The starting design is a 126-residue nanobody that sits against strands and loops of a DUF1573 domain-containing protein, holding on mainly through its CDR2 and CDR3 loops.

Target: MVSCNTAVDKGKPPAADSGLLSASLVKNPYTASGTDTAIAAQLATLIFKDTTHDFGTIHEDDKVQYDFEFENGGQSPLIISKATGSCGCTVADFPHEPLPPGKNGKITVSFNATNKIGPQNKTVTLTTNTTRGTEMLYITANVLDKNEKK

Starting design: QVQLVESGGGLVQAGGSLRLSCAASGLTDSIGGMAWFRRAPGKEREFVAAILLVGGSTYYADSVKGRFTISRDHAKNTVSLQMNSLRPEDTAVYYCAAMDFGSGNLVLGADQYDYWGQGTRVTVSA

Folding the sequences together gives this model.
């Protein structure tokens, strides 16, 4: 589960190699010279190392977790107000205090595989004070019956 | 509005070192991160290293970790890539890229970077 799901929101324009996915289609706040600088300065920038994680093959009664590391790469405090999993089996722990510019943090995503036999693809939606307003994280697993050999 | 110019490429023997530089000019106040990508002959462009300019966090592809070091000079708006212990598989055109504040949320993705340099060729002979 490479970032295909993350790229779905950005995959509508042709994704040419190298920067040919025009920034002008996506970055209207930044194409007006200086006009949106004050708005951009009021927003945080949430930048992840990775936005997908594959737990691989796990068993039905396993509980697994992964830390998605990030930096607030903007010039205003980062506020994450909510994190919602695509199912009750997927929960996220996130910093509840505003995170100052340049500070690192993590989103700990947990997956409970009970009663989830088979291929699993789950998401976490973060509500943020970033330009997009939301940020998406993805996890995958292949879940075997607890008695089945890996 | 932002121009990126790479320098420092060349021919080097395996085990040798090179230092690449990327100078940013123009309206650079909006830049929140800078990175190096490379394209080897017959391959797709791949991530090499990045530095986020607000917090200074650095990131490296697994293939270069421990051998390459990305750093910046705040006074000159330059980012450098020190490449040590070079291998023939490091042969590629190396591109500097820059990301505006708020443009992207994924340091590794080439589509997250708004400005690109012309590239500088690095050839590592066996």
């Amino acid at each position: 589960m490479v970032s295909c799901n993350t790229a779905v929101d950005k995959g509508k324009p042709p994704a040419a190699d190298s920067g040919l996915l025009s920034a002008s289609l996506v970055k209207n706040p930044y194409t007006a010279s200086g006009t949106d600088t004050a708005i951009a300065a009021q927003l945080a920038t949430l930048i992840f190392k990775d936005t997908t994680h594959d737990f691989g093959t796990i068993h039905e009664d396993d509980k697994v977790q992964y830390d998605f590391e990030f930096e607030n790469g903007g010039q205003s405090p980062l506020i994450i107000s909510k994190a919602t999993g695509s199912c009750g089996c997927t929960v996220a722990d996130f910093p509840h205090e505003p995170l100052p510019p340049g500070k690192n943090g993590k989103i700990t995503v947990s997956f409970n595989a009970t009663n989830k036999i088979g291929p699993q693809n789950k998401t976490v939606t973060l509500t943020t004070n970033t330009t997009r307003g939301t940020e998406m994280l993805y996890i995958t697993a292949n879940v075997l019956d607890k008695n089945e050999k890996k | 509005q932002v121009q990126l110019v790479e320098s420092g490429g060349g021919l080097v023997q395996a085990g040798g070192s090179l230092r690449l530089s990327c100078a940013a000019s123009g309206l650079t106040d909006s830049i929140g991160g800078m990175a190096w990508f490379r394209r080897a002959p017959g391959k797709e462009r791949e991530f090499v290293a990045a530095i986020l300019l607000v917090g200074g966090s650095t990131y490296y592809a697994d293939s270069v970790k421990g051998r390459f070091t990305i750093s910046r000079d705040h006074a000159k708006n330059t980012v450098s890539l020190q490449m040590n212990s070079l291998r023939p598989e490091d042969t590629a055109v190396y591109y500097c890229a820059a990301m505006d504040f708020g443009s992207g949320n994924l340091v590794l993705g080439a589509d997250q970077y708004d400005y690109w340099g012309q590239g500088t060729r690095v050839t590592v002979s066996a």

Residues are numbered sequentially along each chain, not by an antibody scheme. CDR2 gathers around target E71, while in CDR3 the backbones of N105 and V107 hydrogen-bond to that of target F48. Every structure and binding effect here is a computed estimate, presumably reasonable but not measured. Each step is compared with the reference, the best design so far.

Is L52N+N105Y harmful or helpful to the complex? Binder L52 rests on target I47 and E71, and binder N105 bonds to F48 and E135 while touching R132.

Result: Harmful, by prediction. No reliable pose emerges. Losing a nonpolar contact, a small hydrogen-bonding side chain, or both may be responsible.

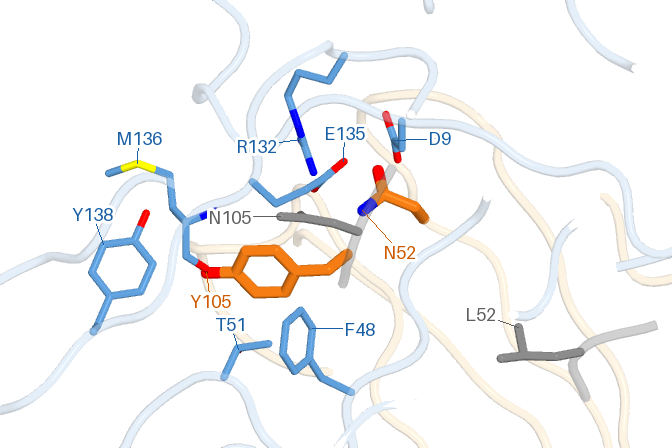
N105Y+L52N near target F48, R132 and E135, with old side chains gray, new ones orange and target residues blue. Throughout, dashed lines are the polar contacts of just the one model drawn; only those that persist from model to model count as bonds in the text.

How should V54L+D114I rank against the reference? Binder V54 lies against target G73, P101 and G102, whereas binder D114 has no lasting target contact.

Result: Below it in predicted binding. The pose is uncertain. Leucine may fit these target loops poorly, or replacing aspartate may disturb CDR3.

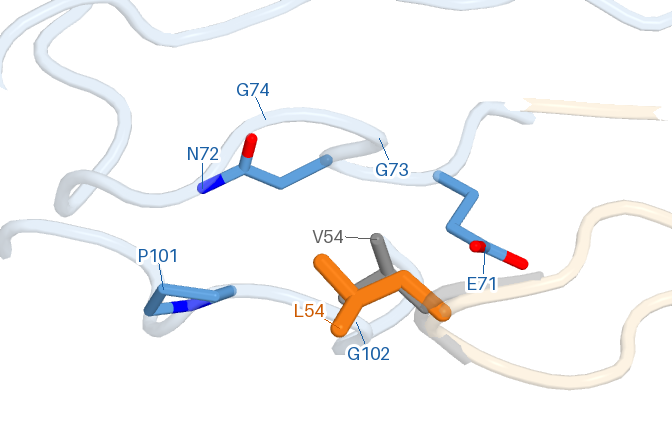
V54L beside target G73, P101 and G102.

Does G33A+L106I raise, lower or preserve binding? Binder G33, in CDR1, makes no steady contact, and binder L106 leans on target D50.

Result: It raises predicted binding greatly, and this variant becomes the reference. A33 still makes no steady contact, while I106 reaches both D50 and T51. The pose shifts: binder F101 gains target T45 and I47 but leaves Q75, N105 adds a bond to the target's L46 backbone, and CDR2 gives up some contacts. Isoleucine's branching may steady CDR3, or alanine may stiffen CDR1; their effects cannot be separated.

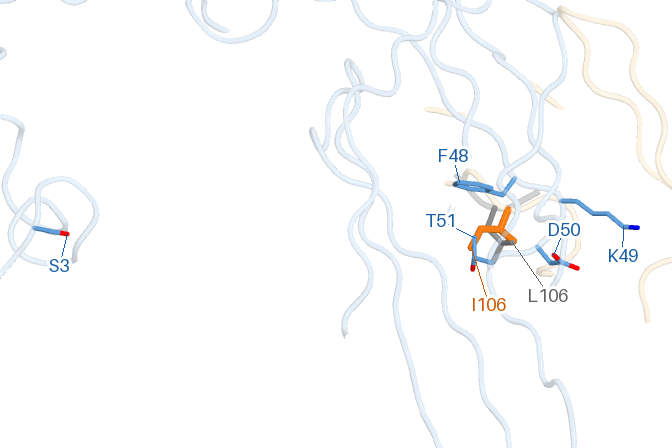
L106I beside target D50 and T51.

Weaker or stronger: the binder with G104R+L108Q? Binder G104 grazes target I47. Binder L108 now lies against K49 and D50 and pairs its backbone with that of K49.

Result: Much weaker in the prediction, with no dependable pose. Arginine may crowd the loop, and polar glutamine may replace leucine's packing poorly.

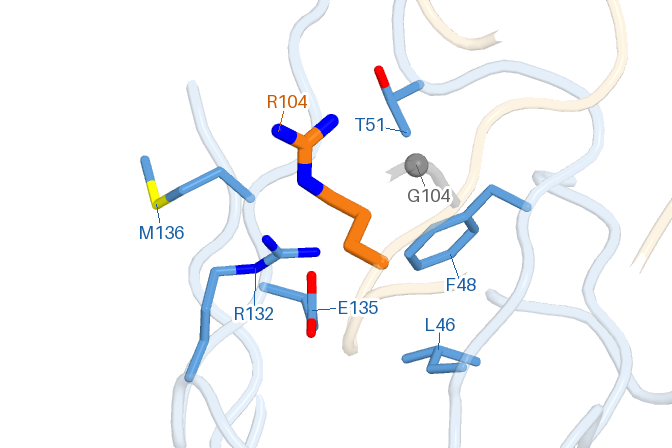
G104R overlaid on the reference pose, near target L46, F48 and R132.

Does G55K+Y59R harm or help the complex? The backbone of binder G55 bonds to target E71, and binder Y59 rests against K49.

Result: It is predicted to harm it severely. No placement can be trusted. One plausible cause is added positive charge near target K49, where an aromatic ring is also lost.

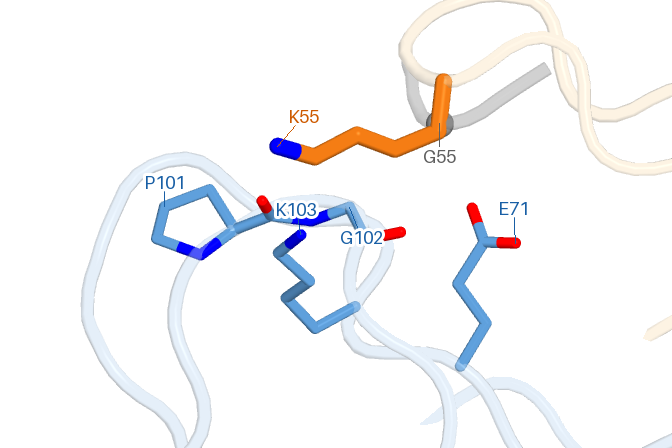
G55K overlaid on the reference pose, near target E71, P101 and G102.

Where does S57K+L108G rank against the reference? Binder S57 hydrogen-bonds to target E71 and N104, and binder L108 covers K49 and D50.

Result: Far below, as computed, and without a settled pose. Lysine may be too long for serine's place, while glycine removes a packing side chain and could loosen CDR3.

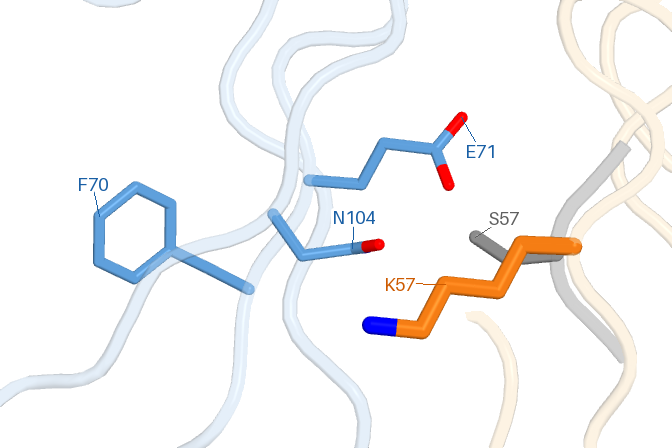
S57K overlaid on the reference pose, near target E71 and N104.

Is binding raised, lowered or preserved by S57K+G104W? Here the serine that bonds to target E71 and N104 changes along with the glycine that brushes I47.

Result: Sharply lowered, by prediction. The pose is unresolved. Lysine near acidic E71 sounds attractive, but opposite charges help only when the geometry allows. Tryptophan's bulk could equally be the problem.

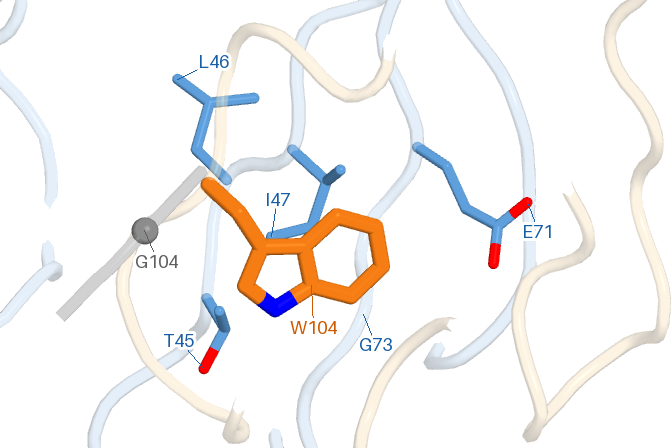
G104W overlaid on the reference pose, near target T45, L46 and I47.

Is the binder weaker or stronger with L52K+N105Y? Binder L52 contacts target I47 and E71. In this reference, binder N105 touches I47 and bonds to L46, F48, R132 and E135.

Result: Expected to be much weaker, with no clear pose. Tyrosine probably cannot reproduce asparagine's compact bonding network, and lysine may sit poorly against nonpolar I47.

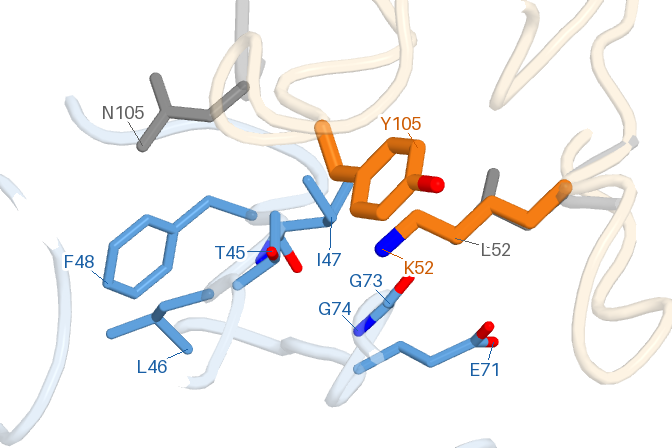
N105Y+L52K overlaid on the reference pose, near target I47, F48 and E71.

Is Y59A+L108D harmful or helpful? Binder Y59 and L108 both press against target K49, and L108 also meets D50.

Result: Very harmful in the prediction, which yields no reliable arrangement. Both mutations likely strip packing from K49, and the new aspartate may be repelled by D50.

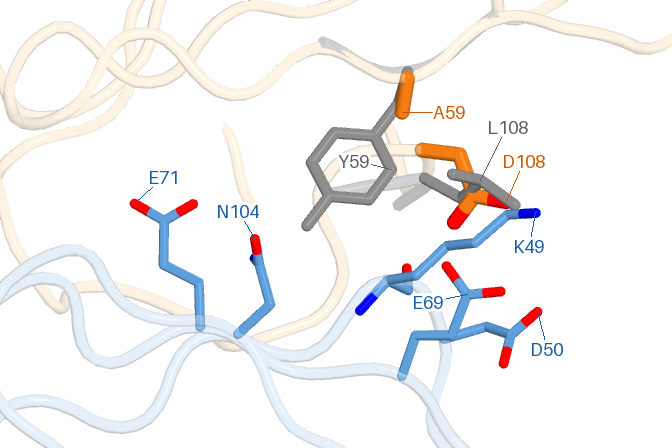
Y59A+L108D overlaid on the reference pose, near target K49 and D50.

How should F101S+V107N be ranked? Binder F101 covers target T45, I47 and G73. Binder V107 rests on K49 and pairs its backbone with those of F48 and K49.

Result: Far below the reference in predicted binding. In a shifted pose, S101 only skims target T45 and T131, and N107 skims K49 without the backbone bonds. New contacts, such as binder M99 on target I47, apparently cannot make up for the lost packing and pairing.

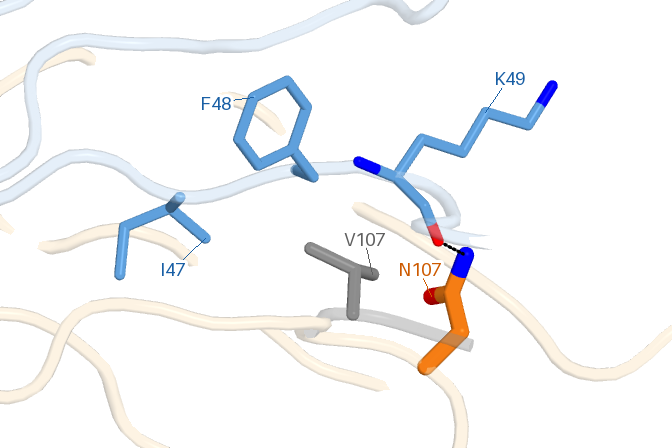
V107N beside target I47, F48 and K49.

Does G55H+F101L raise, lower or preserve binding? Binder G55 offers only a backbone bond to target E71, while binder F101 spans T45, I47 and G73.

Result: It raises predicted binding, and both mutations join the reference. H55 nestles against target G73, P101 and G102 and bonds to the backbones of G74 and G102. L101 keeps only I47. Binder Y59 gains a bond to target E71, while S57 loses its bond to target N104. Histidine plausibly suits the backbone that these glycines leave exposed, although this step does not isolate it.

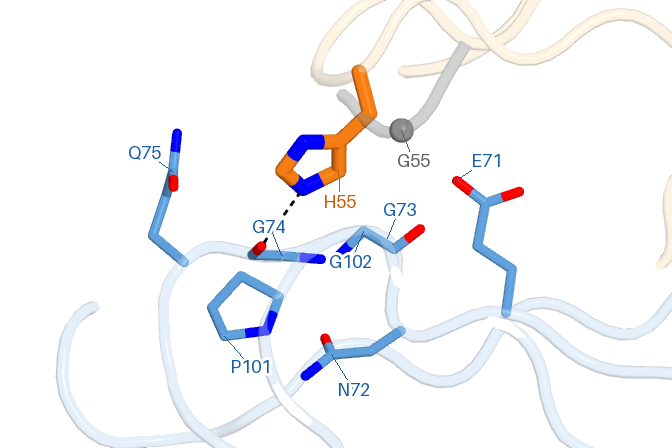
G55H among target G73, G74, P101 and G102.

Weaker or stronger: the binder with N105T+I106L? Binder N105 bonds to target L46, F48 and E135, and binder I106 sits on D50 and T51.

Result: Much weaker, as modelled, with no trustworthy pose. Threonine may be too short to reach asparagine's partners, and returning to leucine may forfeit the T51 contact.

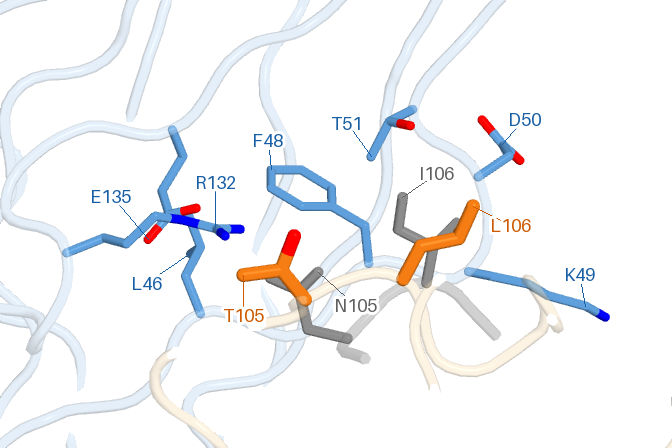
N105T+I106L near target F48, D50, T51 and E135.

Does H55L+N105L harm or help the complex? Binder H55 bonds to target G74 and G102, and binder N105 to L46, F48 and E135.

Result: It is predicted to do great harm, and the pose is undetermined. Leucine's side chain cannot form hydrogen bonds, which suggests that filling space is not enough at one or both sites.

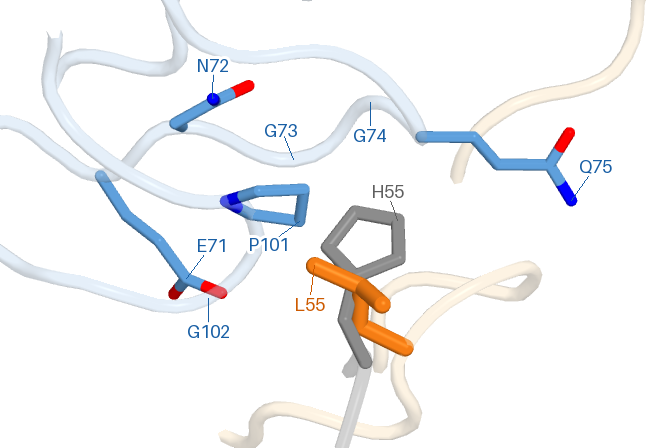
H55L near target G74, P101 and G102.

Where does H55G+L101W rank against the reference? Binder H55 lies against target G73, P101 and G102, and binder L101 against I47.

Result: Far below it in predicted binding. G55 recovers its backbone bond to target E71, while binder Y59 loses its own bond there. W101 trades I47 for Q75 and a bond to the G73 backbone. Giving up both histidine's contacts and this nonpolar packing probably outweighs those gains.

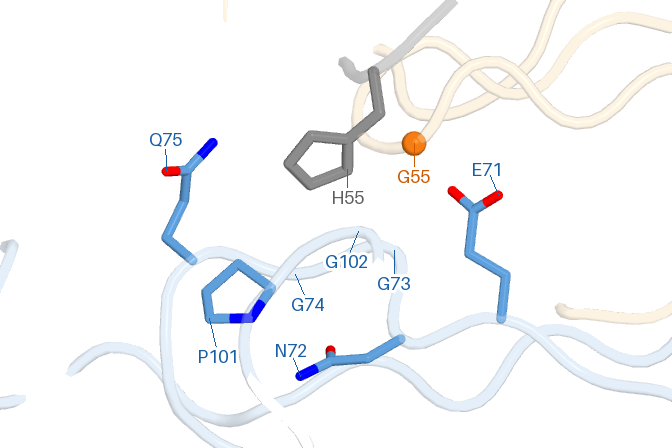
H55G near target E71, G73 and G102.

Is binding raised, lowered or preserved by V54S+H55R? Binder V54 now only brushes target G73 and Q75, while binder H55 bridges the loops carrying G74 and P101.

Result: Lowered, according to the prediction. S54 grazes G73, and binder L101 gains target T45. R55 still touches and bonds to G102 but loses G73, G74 and P101. A long, flexible side chain seems to fit here less well than a compact ring, though serine may share the blame.

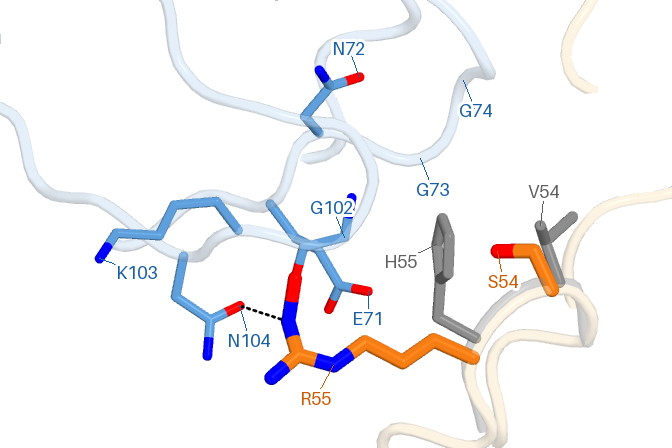
H55R+V54S near target G73, G74 and G102.

The best design overall carries G33A+G55H+F101L+L106I. It ranks far above the start in predicted binding, and its interface is modelled with confidence.

Final design: QVQLVESGGGLVQAGGSLRLSCAASGLTDSIGAMAWFRRAPGKEREFVAAILLVHGSTYYADSVKGRFTISRDHAKNTVSLQMNSLRPEDTAVYYCAAMDLGSGNIVLGADQYDYWGQGTRVTVSA

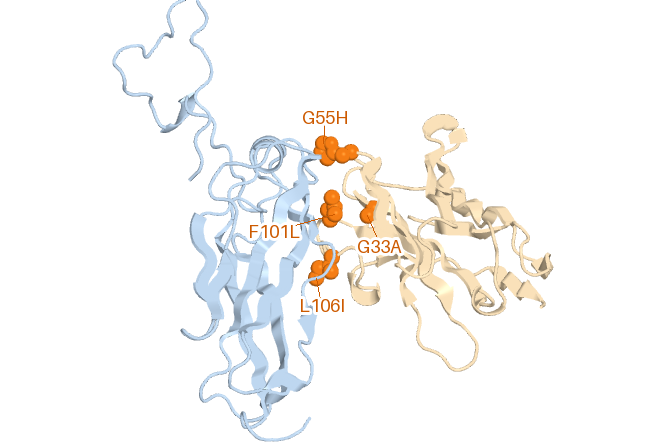
The final complex, with the target pale blue, the binder pale orange and side chains that differ from the start as orange spheres.

For this target, the predictions favor a CDR3 whose backbone pairs with target F48 and K49 through binder N105, V107 and L108. They favor asparagine at 105, bonding to target L46 and E135, followed by nonpolar side chains: isoleucine at 106 against D50 and T51, then valine and leucine against K49. Binder L52 and L101 cover nonpolar target I47. In CDR2, the preferred set is histidine at 55 for the exposed backbone of target G74 and G102, a small serine at 57 for E71, and tyrosine at 59 for both K49 and E71.

The predictions disfavor variants that put long, positively charged side chains at binder positions 52, 55, 57 or 59, add bulk at 104, replace N105, or lose the nonpolar side chains at 101, 107 or 108. Because the mutations come in pairs, each of these single-position preferences is an inference.